# Design review: a minibinder against a DNA-binding transcriptional regulator

The target is a DNA-binding transcriptional regulator, or possibly one domain of it. Its binding site consists of strands rich in arginine and aromatic residues, together with nearby loops and helical segments.

Target sequence: MSQLSRLIAILTLLKSKRLLTANELAQKFDVSIRTIYRDIRKLEEAGVPVTTIEGRGYSLMEGYQVAPVQFTEKQANALITAQHLVNQTKDISFVEDFKEALTKIKSVFRSSIQEKSELLDSKIHIFNNNYENISSNALSEIQLAITNFNYVEINYCKANDTNISFRKIEPYAFYSTNHKWILIAWCHLRDEYRAFRIDRIQHFKILNNTFEDRKFNLQTYFQSCPYNGK

Starting minibinder, 86 residues: MSIIVKTKYGRVEAELLNGGKTLKVKIFADTEEDELALMQFVWDQAVENTDGDYSQSVSPKSPDKYDRTIIFHSDDSTFKLKFKKQ

Computed backbone of the complex, before any changes:
Amino acid sequence: MSQLSRLIAILTLLKSKRLLTANELAQKFDVSIRTIYRDIRKLEEAGVPVTTIEGRGYSLMEGYQVAPVQFTEKQANALITAQHLVNQTKDISFVEDFKEALTKIKSVFRSSIQEKSELLDSKIHIFNNNYENISSNALSEIQLAITNFNYVEINYCKANDTNISFRKIEPYAFYSTNHKWILIAWCHLRDEYRAFRIDRIQHFKILNNTFEDRKFNLQTYFQSCPYNGK
Amino acid sequence: MSIIVKTKYGRVEAELLNGGKTLKVKIFADTEEDELALMQFVWDQAVENTDGDYSQSVSPKSPDKYDRTIIFHSDDSTFKLKFKKQ
């Protein structure tokens, strides 16, 4: 492997991993530790802000952005196609956030790939076979609450009902079925896990305080792990 | 109140209990693949057949059959038995 190829590979690994030791890098690339020290110095000379944590290893300075990842035409086409599939979810927040993310990714395509992906975008149509005009706007914010372990307060309303049920919940997971998003959360009113349709959440508020993880397991919730009796 | 639904994956027997607040569903399949397809069908139907939030539980696997019992409960709503065939 050439030095240039190794430097690029080291940079890619530092982007994907929080911390790497010289020994790990030397083993990965089958070179001496001294060679890794020289490679790191060359990255630093090239303007890569490598942070050395004594006794622990190397990382990139927080917030450093490396040169954009190169996408092949097939990879770009997959991303364009995925946008059309995402539009079927009928959650406004998720669709808009995905469009925004994809716009940023498209900005790093080579111009020839960008032209071809714009052409492909016009040549895809996904028919929606679900005749229900149900939408929601909460998926992105609830995803944040799940990963940050924030309590959520919701106003939950049955279809065609003016009665609103107020709930404080610990959001854990969601799944999609029949083009509907279902939130699985611990409900403090019922003191158990409950399934909520996200499109029936009339209003929600993400709280700053956090909950302790009850060690929720999605497979156990569905008991979808195969029974081991063949 | 109860119904029996036959699908290409097997048979589903659904029963309303507790004044309609509880939906008890038994599925009967010949293969593991059909069992998973029937469970997905049951989850889809539970979502379609109630207006409220609900809890669920699933019976342990039978050692010599692909039969399962799934129980759904809603405290402030009822279930319907409008299971759509595929």

The binder meets the site mainly through helix 1, strand 4, the loop between them and a later loop carrying D75 and D76. All structures and shifts in binding described here are computed, and none has been measured. Each candidate is compared with the parent sequence, meaning the best design up to that point.

## Helix 1, the following loop and the start of strand 4

The W43R candidate is predicted to bind more weakly than the parent sequence. In helix 1, W43 rests against target F222. Arginine keeps that contact and adds a hydrogen bond to the F222 backbone, which apparently does not make up for losing a broad aromatic surface.

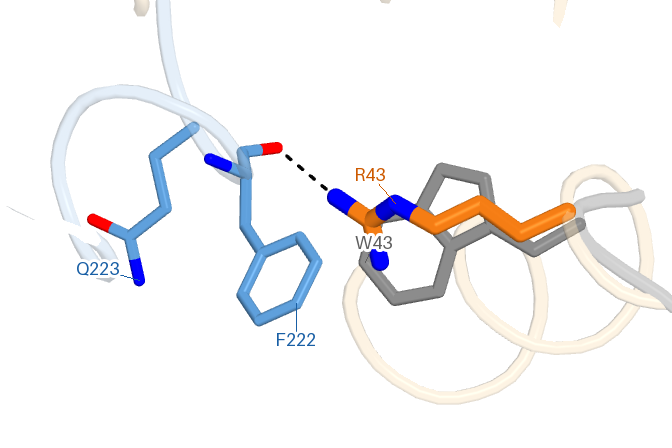
W43R beside target F222 and Q223, with the old side chain in gray, the new one in orange and target residues in blue. The close-ups each come from a single predicted structure, whose polar contacts are dashed; some don't hold up in repeat predictions, and the text doesn't count them.

Q40S/D53W is strongly disfavored by the calculation, and no reliable bound structure emerges. Helix residue Q40 only grazes target T177, whereas loop residue D53 lies against target Y156 and F196 and forms salt bridges with R167 and R194. Replacing that small acid with a bulky neutral ring is the likelier cause, although the changes are not tested separately.

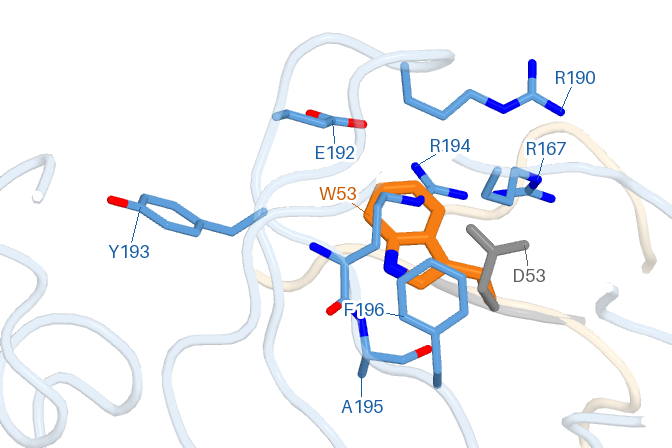
D53W laid onto the parent's pose, with target residues including R167, R194 and F196.

Predicted affinity is also far lower for D51P/D53I, which cannot be placed on the target with confidence. In the parent, D51 touches target A159 and pairs with R200, while D53 pairs with target R167 and R194. Losing these acids probably leaves the arginines without partners, and proline may also distort the loop.

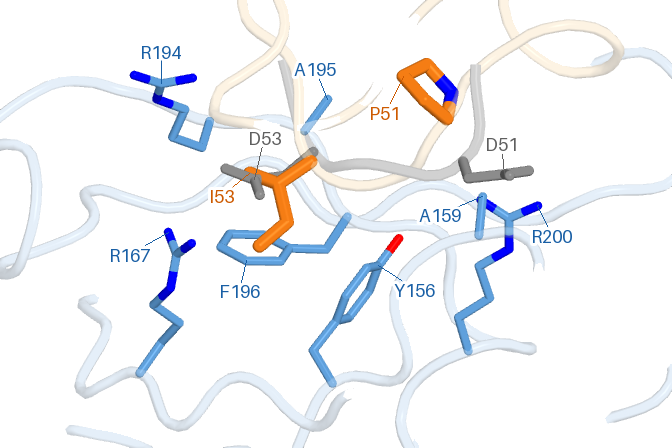
D51P/D53I with target residues including A159, R167, R194 and R200.

Y54E underperforms badly in silico. On strand 4, Y54 makes a backbone-to-backbone hydrogen bond with target A195 and packs against it, but the glutamate variant has no dependable pose. Since glutamate could form the same backbone bond, the loss probably reflects the missing ring or a poorly tolerated charge.

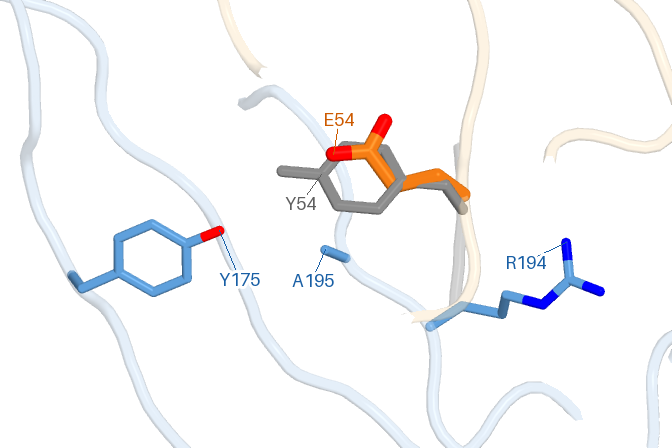
Y54E near target Y175, R194 and A195.

W43V/R68N is predicted to bind much more weakly, and its position on the target is uncertain. Valine offers far less surface than W43 for covering target F222, while R68, on strand 5, only brushes target Q223 in the parent. The W43R result points to the tryptophan, though R68N may contribute.

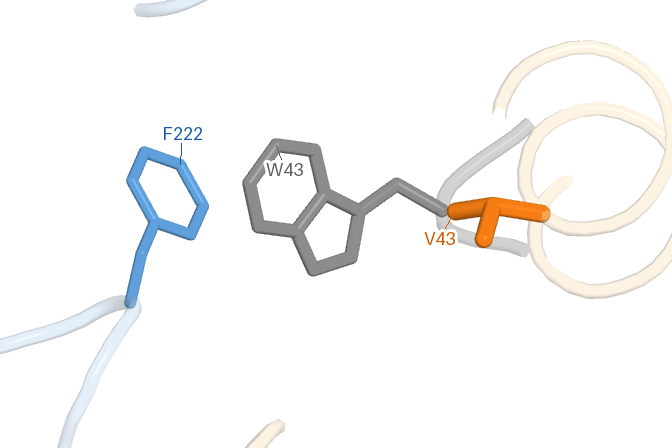
W43V opposite target F222.

## The acidic loops

The calculation strongly disfavors D76K and finds no convincing complex. Loop residue D76 forms salt bridges with target R167 and R190 and a backbone hydrogen bond with K158. Lysine reverses the charge beside this basic cluster, so repulsion is a plausible explanation.

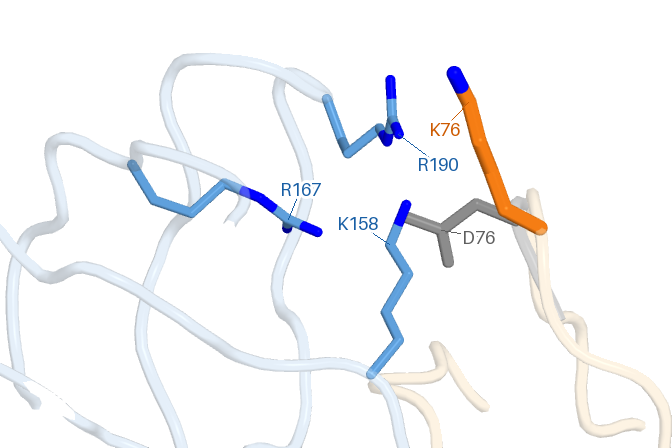
D76K with target K158, R167 and R190.

For E32D/D51N, predicted affinity is lower. Shortening helix residue E32 removes a marginal contact with target P226. N51 makes a backbone hydrogen bond with target A159 but gives up the salt bridge and backbone bond to R200. That loss may outweigh the gains, which include a backbone bond from binder V47 to target R197, but neither change is isolated.

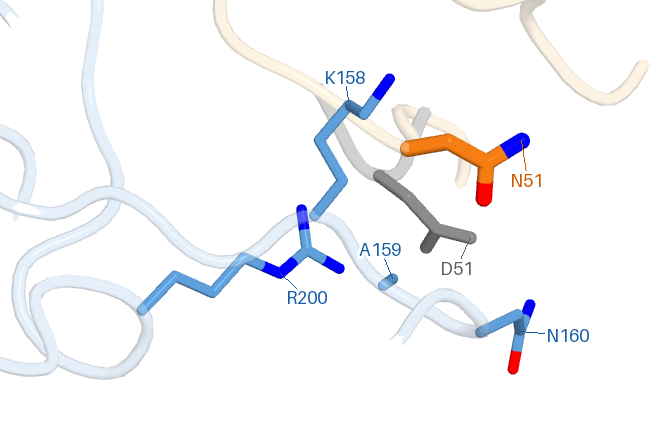
D51N among target K158, A159, N160 and R200.

## The contact face of helix 1

M39V/Q40A underperforms in silico and yields no trustworthy pose. In the parent, M39 and Q40 only skim target F222 and T177, respectively, so the contacts do little to explain the result. Valine's lower preference for helices is one possible factor.

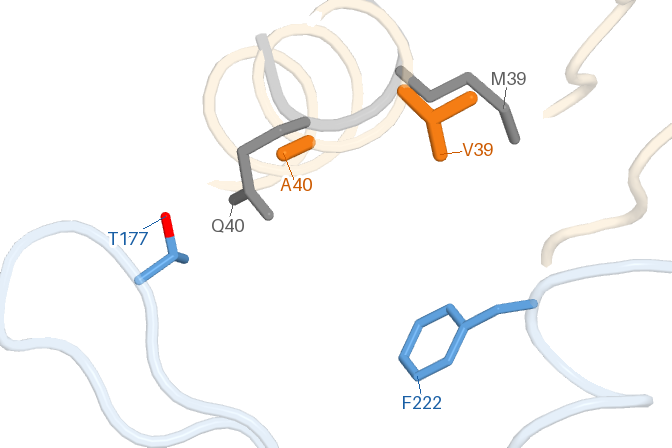
M39V/Q40A near target F222 and T177.

V47M/K61G is predicted to bind more weakly. V47 sits against target T177, I182 and R197, and methionine retains these while reaching K180. At loop position 61, a faint contact shifts from target P226 to Y227. Binder D44, V58 and P63 also gain contacts, so the contacts do not account for the decline. The added flexibility of methionine or glycine may carry a cost.

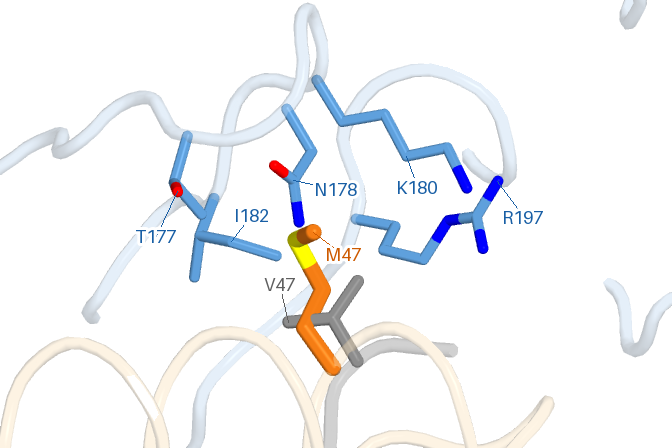
V47M with target residues including T177, K180, I182 and R197.

D44L is disfavored by the calculation, and its binding geometry is unresolved. D44 hydrogen-bonds to target T177 and meets N178 through packing and a backbone bond. A purely nonpolar side chain probably suits these polar neighbors poorly.

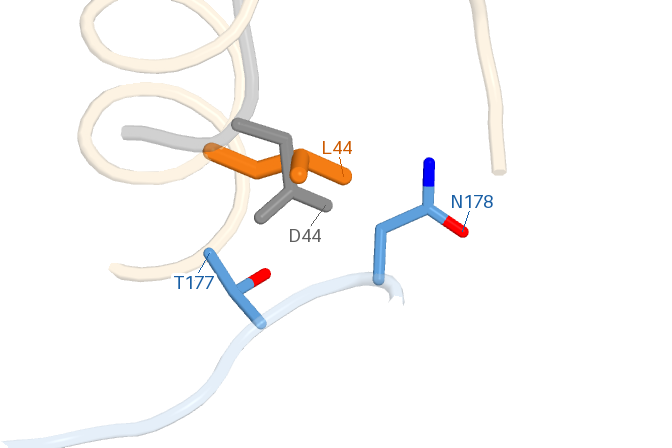
D44L beside target T177 and N178.

## Strand 4 and its approach from helix 1

S55A/S57Y is predicted to bind more tightly and becomes the parent sequence. On strand 4, A55 keeps the serine's packing against target R194 and adds E192. S57 has no lasting contact, whereas Y57 hydrogen-bonds to target E192 and lies against P226 and Y227. Tyrosine's reach plausibly extends the interface, but the credit belongs to the pair.

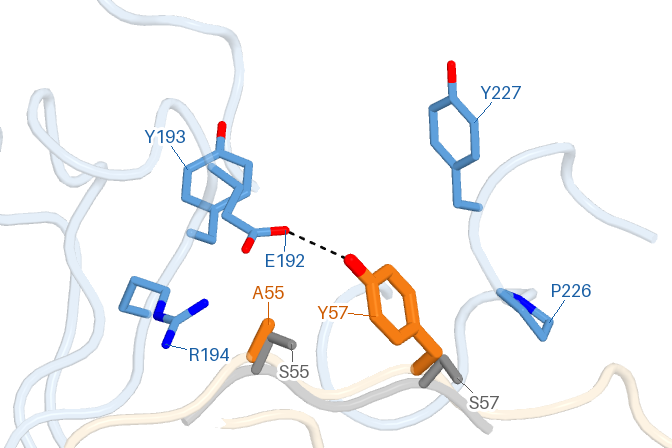
S55A/S57Y with target residues including E192, R194, P226 and Y227.

Against this new parent, D51E/Y54V has far lower predicted affinity. The longer E51 packs against target A159 and N160 and hydrogen-bonds to N160, keeping the backbone bond to R200 but losing the salt bridge. V54 retains its backbone bond to target A195 without the tyrosine's packing. Either loss could matter, and new contacts from binder D53 to target R190 and from binder D76 to target K158 do not compensate.

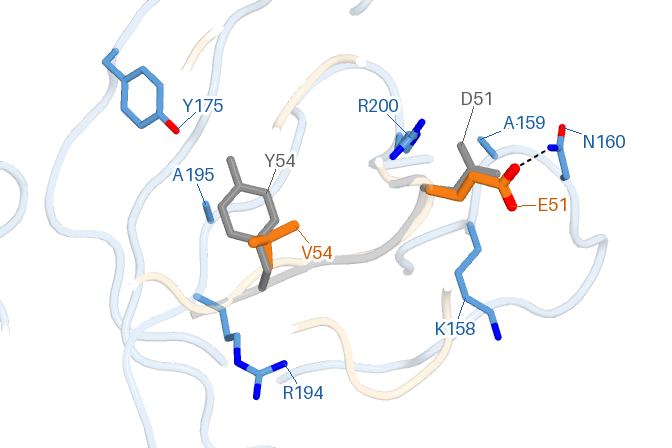
D51E/Y54V with target residues including A159, N160, A195 and R200.

The Q40T/D53S candidate underperforms in silico. Position 40 has no persistent target contact before or after. S53 still fits against target Y156 and F196 and hydrogen-bonds to R194, but the salt bridges to R167 and R194 disappear. Binder A55 also loses its packing against target R194, and binder D76 its bridge to target R190. A hydroxyl seems an incomplete substitute for the charge.

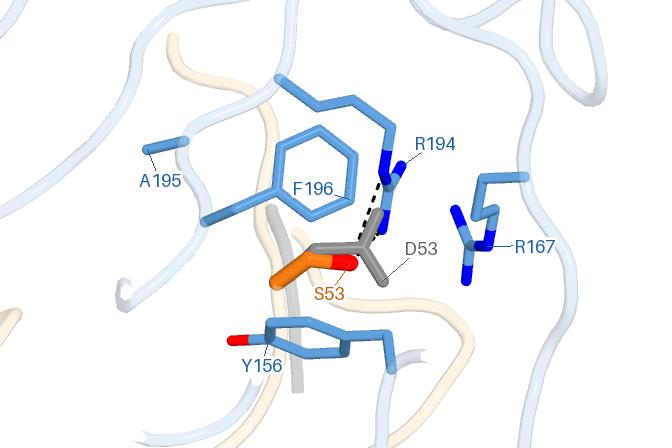
D53S among target Y156, R167, R194, A195 and F196.

D44Q leaves predicted affinity essentially unchanged and is not carried forward. Glutamine packs against target T177 and N178 where aspartate makes hydrogen bonds. Together with D44L, this suggests that polarity matters more than charge at this helix position.

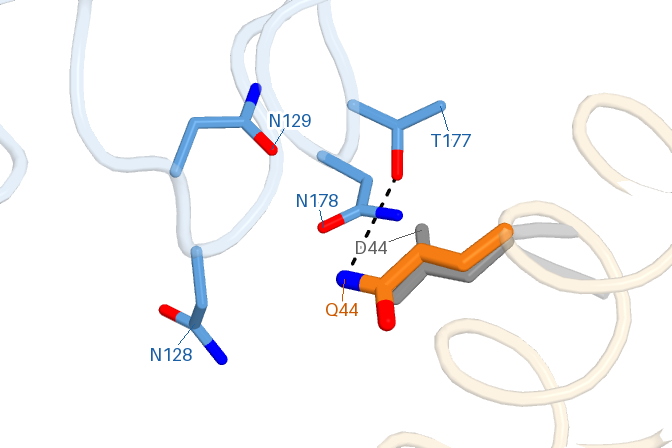
D44Q near target N128, N129, T177 and N178.

With D53T alone, binding is predicted to be weaker. Like serine, threonine preserves packing against target Y156 and F196 and hydrogen bonding to R194, but forfeits the salt bridges. The same contacts of binder A55 and D76 lapse. This single change strengthens the inference that position 53 needs its negative charge.

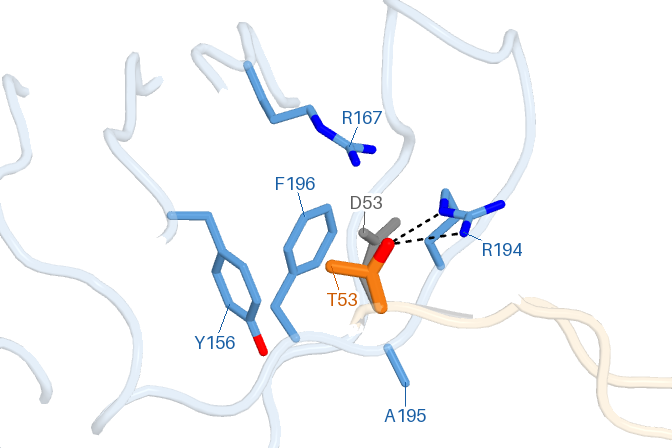
D53T among target Y156, R167, R194, A195 and F196.

A55D/Q56M is heavily disfavored by the calculation, with no credible bound arrangement. A55 lies against target E192 and R194, so aspartate could be repelled by the glutamate. Q56 packs against target Y221 and hydrogen-bonds to its backbone, a bond methionine is ill-equipped to replace. Either change, or both, could be responsible.

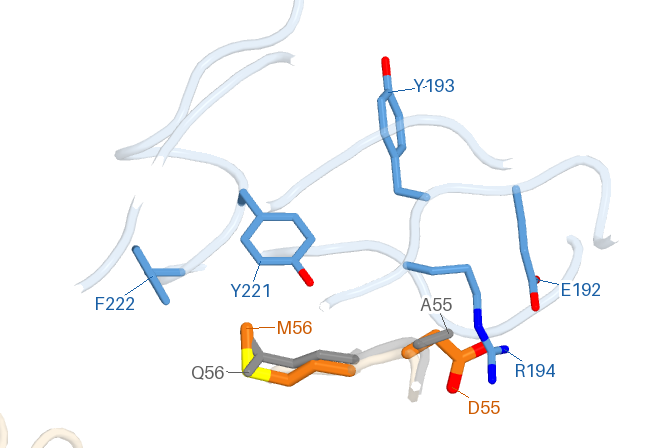
A55D/Q56M with target residues including E192, R194 and Y221.

T50S outperforms the parent sequence in silico and is kept. Both residues make a backbone hydrogen bond from this loop to target R200. Elsewhere, binder D51 gains a backbone-to-backbone bond with target A159, while binder D76 loses its salt bridge to target R167. Removing a methyl group may let the loop settle differently, although the contact at position 50 does not itself explain the gain.

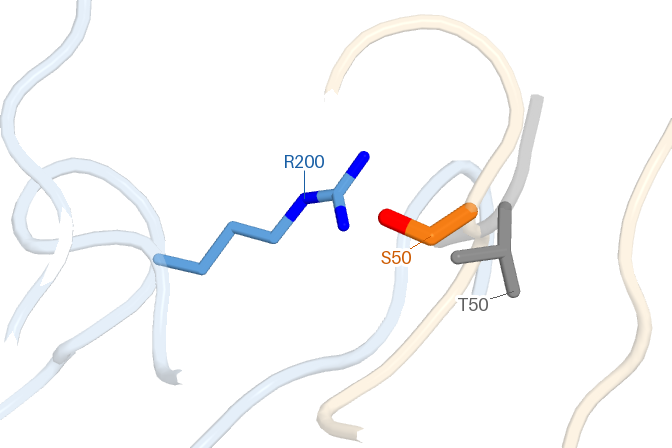
T50S beside target R200.

## The interface as a whole

The best design carries T50S/S55A/S57Y. It is predicted to bind far more tightly than the starting design, and its interface is modelled with confidence.

Final sequence: MSIIVKTKYGRVEAELLNGGKTLKVKIFADTEEDELALMQFVWDQAVENSDGDYAQYVSPKSPDKYDRTIIFHSDDSTFKLKFKKQ

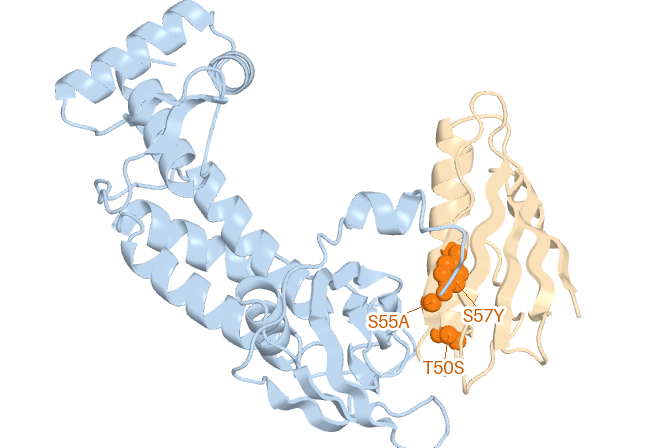
The final complex, with the target in pale blue, the binder in pale orange and the side chains of T50S/S55A/S57Y as orange spheres.

The predictions favor acidic loops facing the target's arginines. The clearest cases are binder D53, near target R167 and R194, and binder D76, near target R190. D75 also forms salt bridges there but is untested. D51 appears worth keeping, although it is only changed in pairs and its final contacts with target A159 and R200 are backbone bonds. Serine is preferred to threonine at position 50.

On helix 1, the calculations favor aromatic W43 against target F222 and a polar residue at position 44 beside target T177 and N178. More tentatively, they favor compact V47 against target I182. On strand 4, they favor Y54 against target A195, probably Q56 for its bond to target Y221, and small A55 combined with aromatic Y57. The Y57 contacts are not among those of the final interface, so its role remains uncertain.

The predictions argue against neutral residues at binder position 53, a positive charge at 76, leucine at 44 and loss of the aromatic rings at 43 or 54. An acid at position 55, next to target E192, is also suspect.